Mutating a minibinder against a bacterial TusE/DsrC/DsvC family sulfur relay protein

Target sequence: MPIATIAGVEIEVDEEGFILEPDKWTPEIGEELAKEVGSSPMDEERWKVVHALRSYYQEYGMVPPLRQITKVTGVDMKRLYELFPYGPGKGPAKIGGLTKPAGCV

Starting binder sequence: SNPRERLAFEYMLEAIADRAYYEGDSKEEIKELIKELREMVDPEFYEELEEFKEEVMEIVEANQ

In silico complex, binder last:
């Protein structure tokens, strides 16, 4: 069970670097994860997407599908890929300390 | 449709968008994938598929 140190916090991660201890997540951890996946520096637009996913996950227990992300955030599909080159759902899920989305590569 | 059909539809749309963005598939290749998907799904998904087609074509055209 791998342990990473992210923003000074020792935290369990899976083999792809998704955190396994969601209660330890902080925005500072999110910024460090963003560096790993090509979404650094985090700005207002990227944070809007990440926080929308976190809110959806809190409410529904899953990462939203891509088209739901576009509807909730107002960020169109092309822009989501530009902001999150790791994956338009997988990127913000990892940065937000959420579980890996089902079906994403 | 049931929740499994909804989820499968969403994943197939994401796969098509990934082809457009990461693999740079041509406009015609993407249109063919959408046509194939339309033939596989219940008519209740057709309006959403048309909305998706418009959205994904912005990605395709940006790669021109």
């Amino acid at each position: 069970m791998p342990i990473a140190t992210i923003a000074g916090v020792e935290i369990e991660v899976d083999e792809e670097g998704f955190i396994l201890e969601p209660d330890k997540w902080t925005p500072e951890i999110g910024e460090e994860l963003a560096k790993e996946v090509g979404s650094s520096p985090m700005d207002e637009e990227r944070w809007k997407v990440v926080h929308a996913l976190r809110s959806y996950y809190q409410e529904y227990g899953m990462v939203p599908p891509l088209r739901q992300i576009t509807k909730v955030t107002g960020v169109d599909m092309k822009r989501l890929y530009e902001l999150f080159p790791y994956g338009p759902g997988k990127g913000p899920a990892k940065i937000g300390g959420l579980t890996k989305p089902a079906g994403c590569v | 449709s049931n929740p499994r059909e909804r989820l499968a539809f969403e994943y197939m749309l994401e796969a098509i968008a990934d082809r457009a963005y990461y693999e740079g598939d041509s406009k015609e290749e993407i249109k063919e994938l959408i046509k194939e998907l339309r033939e596989m799904v219940d008519p209740e998904f057709y309006e959403e598929l048309e909305e998706f087609k418009e959205e994904v074509m912005e990605i395709v055209e940006a790669n021109q």

All structures and outcomes here are computed, so each verdict reflects a prediction and not an assay.

The first variant changes L to F at position 13, in the binder's first helix, and F to I at position 52, in its third. Compared with the starting design, our reference, it is expected to be a weaker binder. L13 lies against target R67, and F13 reaches target M77 as well, while I52 keeps the R67 contact of F52 but loses M77. Binder E51 and E55 give up their salt bridges to R67, although E10 gains one. Moving the aromatic ring between helices may disturb the fit around that arginine, but neither mutation can be blamed individually.

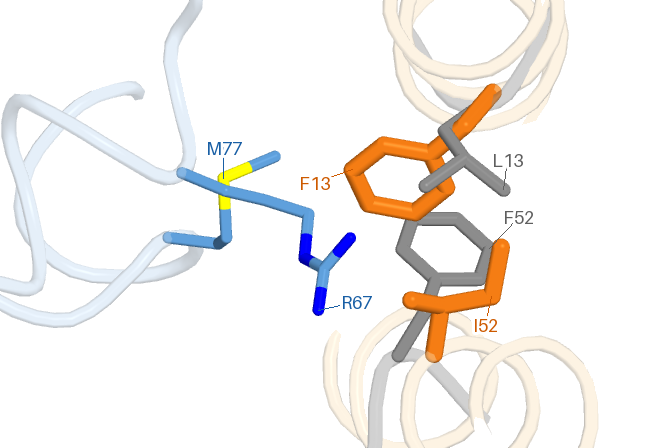
L to F at position 13 and F to I at position 52 beside target R67 and M77, with old side chains in gray, new ones in orange and target residues in blue. The close-ups each come from a single predicted structure, whose polar contacts are dashed; the text counts only contacts that most of the models share.

Changing M to A at position 12, in the first helix, is predicted to be harmless. Neither side chain makes lasting contact with the target, so the interface presumably has little use for the methionine's bulk. The reference stays as it is.

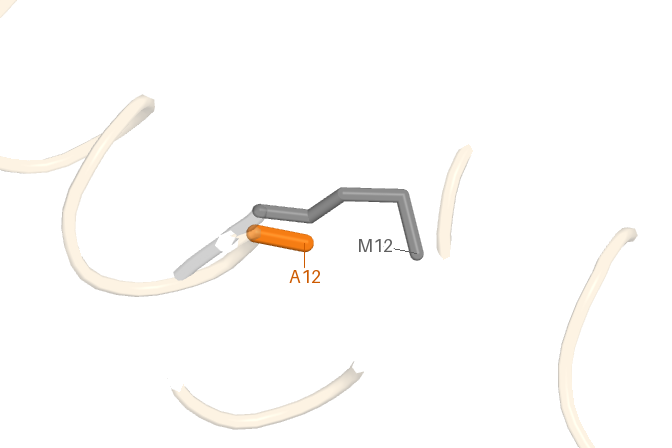
M to A at position 12, with no target residue near enough to show.

I to T at position 30, in the second helix, is predicted to boost binding, and this variant becomes the reference. Neither residue engages the target, and the only interface change is that binder L13 eases away from target R67. The contacts do not explain the gain. A smaller, more polar side chain might act indirectly, through the way the helices sit together.

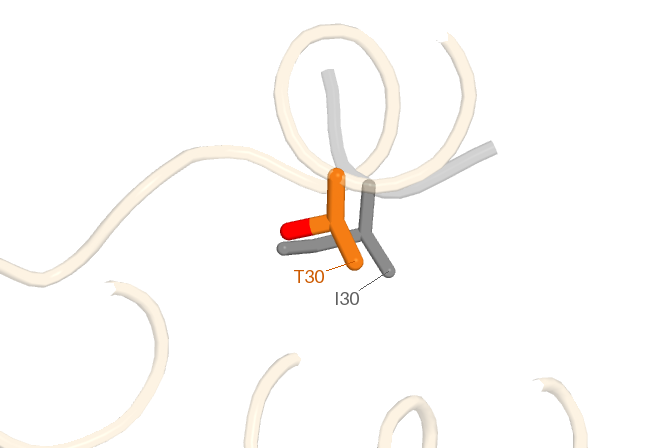
I to T at position 30, with no target residue close enough to draw.

Next come E to Q at position 14 and A to G at position 17, both in the first helix. The pair is predicted to be damaging. E14 rests against target L66 and hydrogen bonds to its backbone, whereas Q14 only grazes target Y81, P88 and C104. A17 sits against Y81, a contact that glycine mostly gives up. Carboxylates are good acceptors for backbone NH groups, and alanine supports a helix better than glycine does, so either mutation could contribute. Neither is kept.

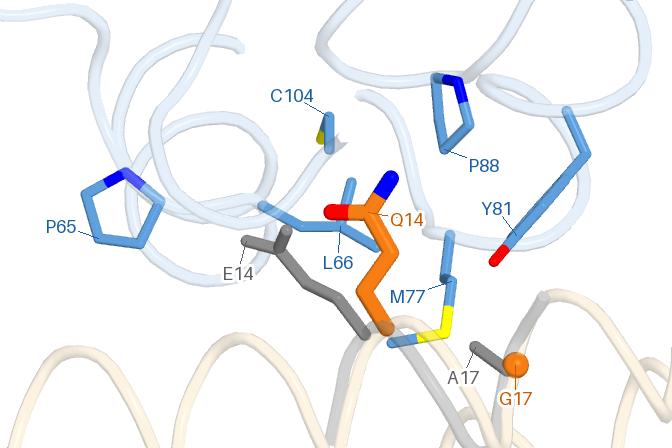
E to Q at position 14 and A to G at position 17, with target residues including L66, Y81, P88 and C104.

With D to L at position 18, the design is expected to be a much weaker binder. This first-helix aspartate hydrogen bonds to target Y81 through both its side chain and its backbone. With leucine, the binder cannot be placed reliably on the target, so there are no new contacts to interpret. Leucine is similar in size but has no polar group, which suggests that the hydrogen bonding matters.

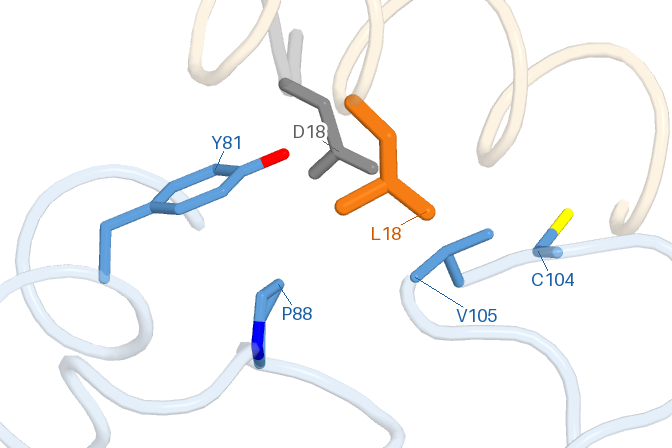
D to L at position 18, near target Y81, P88, C104 and V105.

E to L at position 10, in the first helix, is predicted to be tolerated, without displacing the reference. Leucine keeps the glutamate's contact with target P65 and adds R67. Binder L7 and Y11 also settle against P65 and L13 returns to R67, while E48 loses its salt bridge to that arginine. The carbon portion of either side chain can cover a proline ring, which may be why the charge seems dispensable.

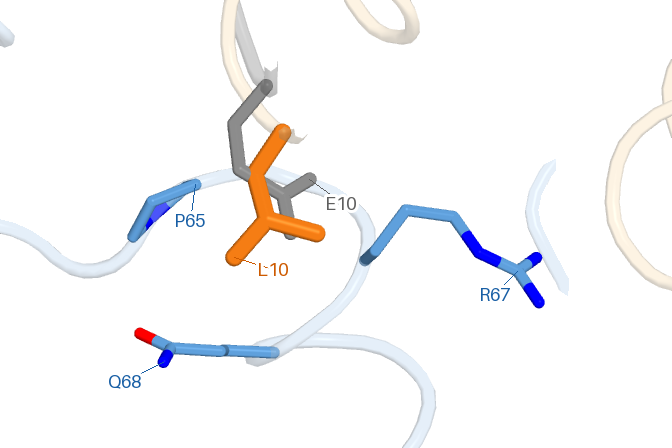
E to L at position 10, alongside target P65, R67 and Q68.

The next variant combines L to M at position 13 with E to D at position 48, in the third helix. It is predicted to be advantageous and becomes the reference, carrying T30 along. Where L13 only brushes target R67, M13 lies against it, and D48 preserves the salt bridge that E48 makes to the same residue. Binder E14 also picks up target V105. A flexible methionine may follow the arginine's aliphatic stem better, and a shorter acid has less freedom to lose on pairing, but the credit belongs to the two together.

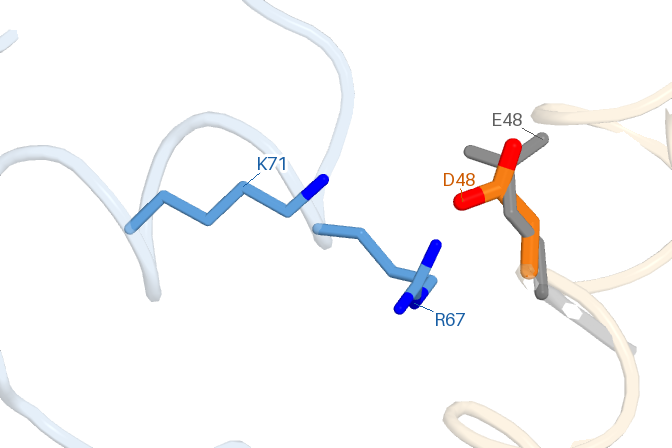
E to D at position 48, with target R67 and K71.

Swapping E for D at position 44, also in the third helix, is predicted to be harmless. The charge is unchanged and neither residue holds a contact with the target, so little effect is unsurprising. The mutation is not carried forward.

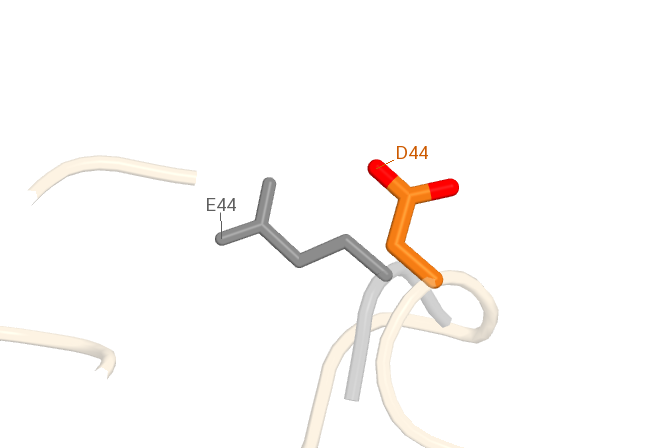
E to D at position 44, where no target residue lies close enough to appear.

E to I at position 10 together with D to M at position 18 is predicted to diminish binding sharply. The reference uses these positions to touch target P65 and hydrogen bond to target Y81, but the variant has no dependable bound arrangement. Since leucine is tolerated at 10 and very damaging at 18 in the predictions, losing the aspartate is the likelier cause. The branched isoleucine could still contribute.

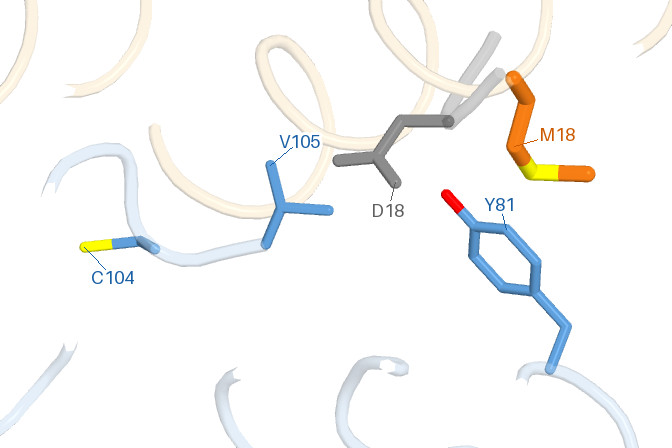
D to M at position 18, near target Y81, C104 and V105.

Replacing K with L at position 31, in the second helix, is predicted to be tolerated, and the reference is unchanged. Neither residue has a persistent target contact, so there is apparently no partner for the lysine to lose or the leucine to gain.

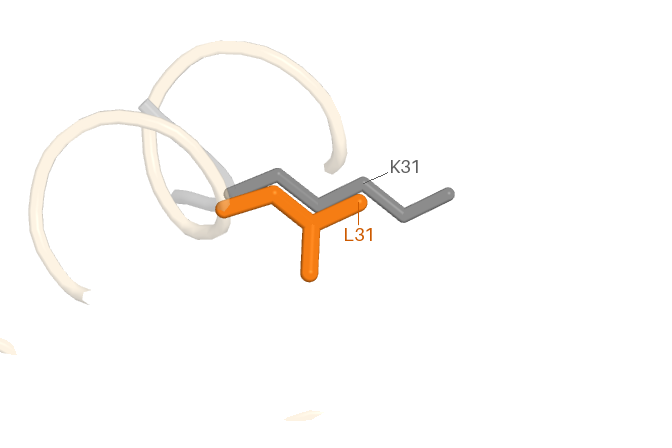
K to L at position 31, with no target residue within drawing range.

A variant with E to D at position 14 and V to T at position 56, in the third helix, is expected to be a weaker binder. D14 retains the backbone hydrogen bond to target L66 but touches P65 in place of V105. T56 loses the valine's faint contact with target M77. Meanwhile binder Y11 leaves target A102 and G103 for P65 and the backbone of V63. The shorter acid may draw the first helix away from the target's C-terminal loop, though the threonine's share is unknown.

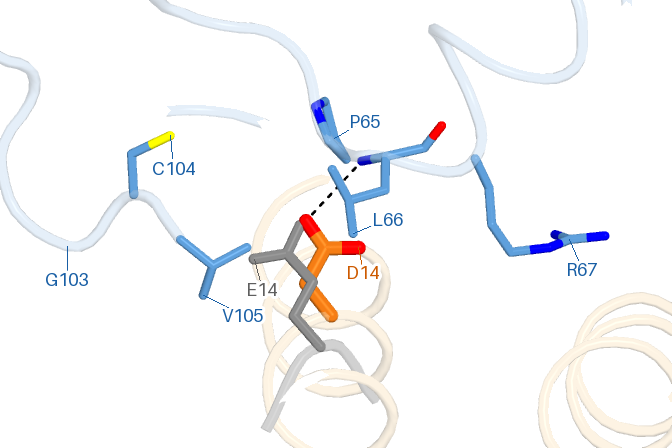
E to D at position 14, with target residues including P65, L66, G103 and V105.

E to Y at position 55 is predicted to be very harmful. In the third helix, E55 forms a salt bridge with target R67 and leans on target M77, while tyrosine holds on to neither. Other contacts along that helix go too: F52 with R67, I59 with M77, and A62 with K78. The bulky ring probably fits poorly and unseats the helix, and a new salt bridge from binder E10 to R67 does not compensate.

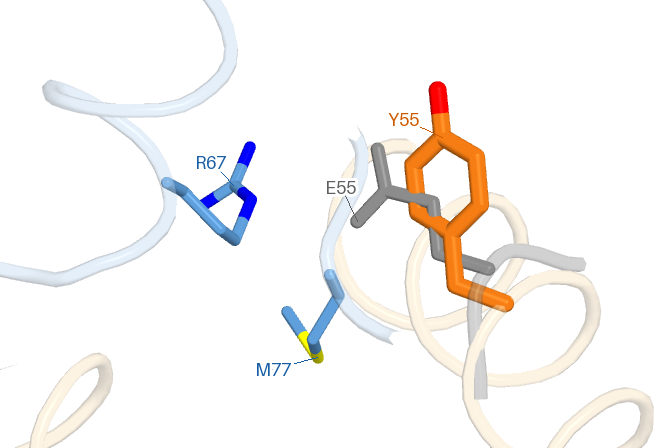
E to Y at position 55, beside target R67 and M77.

On its own, A to G at position 17 is predicted to diminish binding greatly. Without the alanine's methyl group, the contact with target Y81 nearly disappears, and binder E14 loses target V105. Poorer packing and a more flexible helix are both plausible causes. Glycine could therefore account for the earlier loss alongside Q14, although that variant came from a different reference and its predicted drop is smaller.

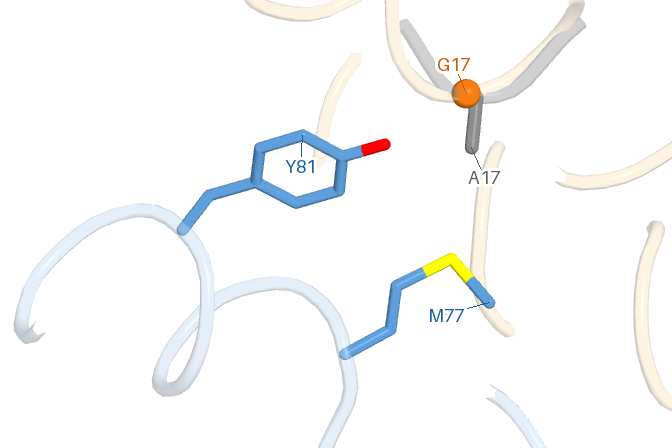
A to G at position 17, with target M77 and Y81.

Pairing D to Y at position 18 with E to D at position 51 is predicted to be highly damaging. Y18 lies against target V105 and makes none of the aspartate's hydrogen bonds to Y81. In the third helix, D51 only skims target R67, where E51 forms a salt bridge. Both mutations remove polar interactions, and the other results at 18 make the tyrosine a suspect without clearing D51.

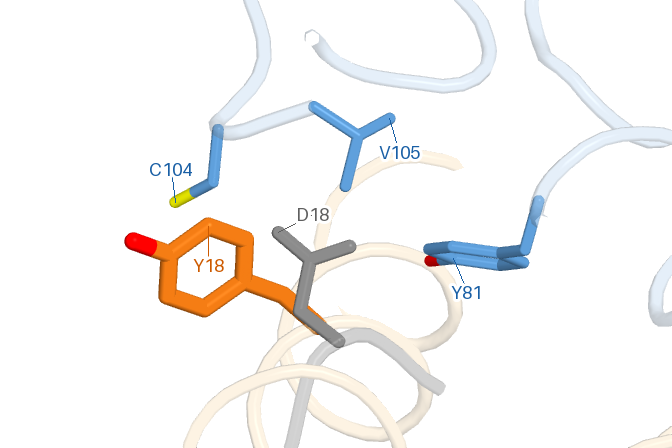
D to Y at position 18, near target Y81, C104 and V105.

D to E at position 18 is expected to give a far weaker binder. Glutamate keeps the charge, still hydrogen bonds to target Y81 and even rests against it, but the hydrogen bond from the binder's backbone is gone. The extra methylene probably forces a different spacing between helix and tyrosine. Taken with leucine, methionine and tyrosine, this suggests that the site needs aspartate's short reach as well as its polarity.

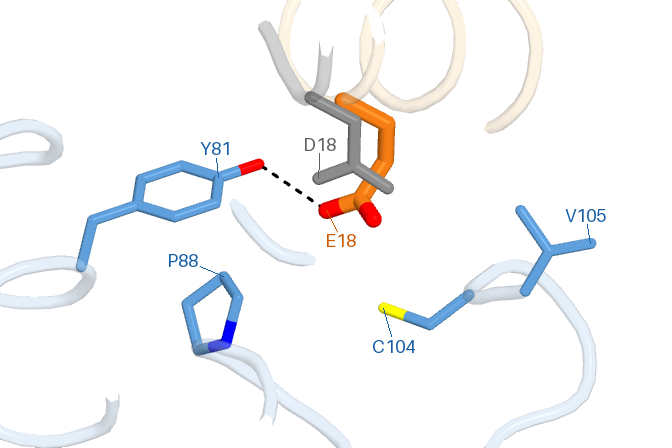
D to E at position 18, with target Y81, P88, C104 and V105.

E to K at position 58, in the third helix, is predicted to be harmless but no improvement. E58 sits near the like-charged target D76, and lysine removes that pairing while making only glancing contact with D76 and K78. Target R67 loses its salt bridge with binder E55 and gains one with E10. The acids around R67 thus seem partly interchangeable, and the predicted damage from Y55 probably involves more than a lost salt bridge.

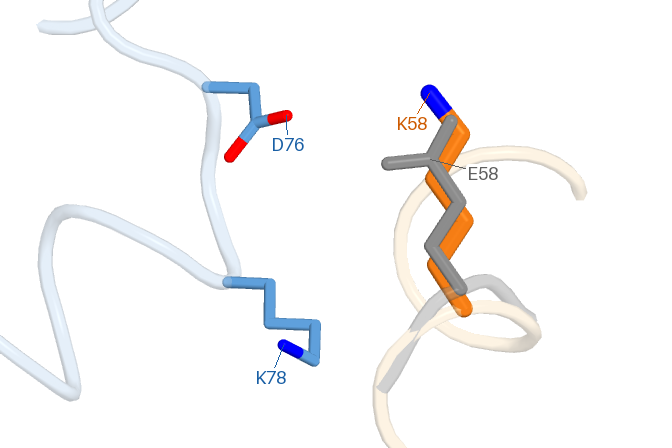
E to K at position 58, near target D76 and K78.

The best design overall carries I to T at position 30, L to M at position 13 and E to D at position 48. It has a confidently modelled interface and is expected to be a much stronger binder than the starting design.

Final binder sequence: SNPRERLAFEYMMEAIADRAYYEGDSKEETKELIKELREMVDPEFYEDLEEFKEEVMEIVEANQ

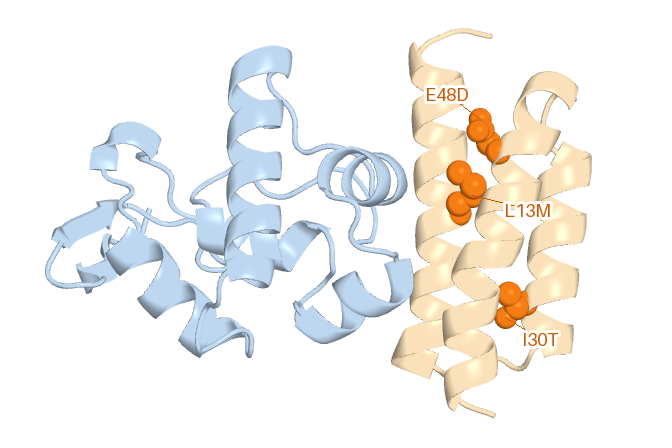
The final complex, with the target in pale blue, the binder in pale orange and the side chains that differ from the start as orange spheres.

Against this target, the predictions favor a close fit around its Y81. That means aspartate at binder position 18 and alanine at 17, with Y21, Y22 and I59 also contacting the tyrosine, though those three are untested. Around target R67, they favor M13 and F52 for packing, and the acids D48, E51 and E55 for salt bridges. Glutamate at 14 appears to suit the target's L66 backbone and V105, although it is only ever changed in pairs. Away from the interface, threonine is preferred to isoleucine at 30, and positions 10, 12, 31, 44 and 58 each accept a substitution with little predicted effect. The clearest things to avoid are a longer or nonpolar side chain at 18, glycine at 17 and tyrosine at 55.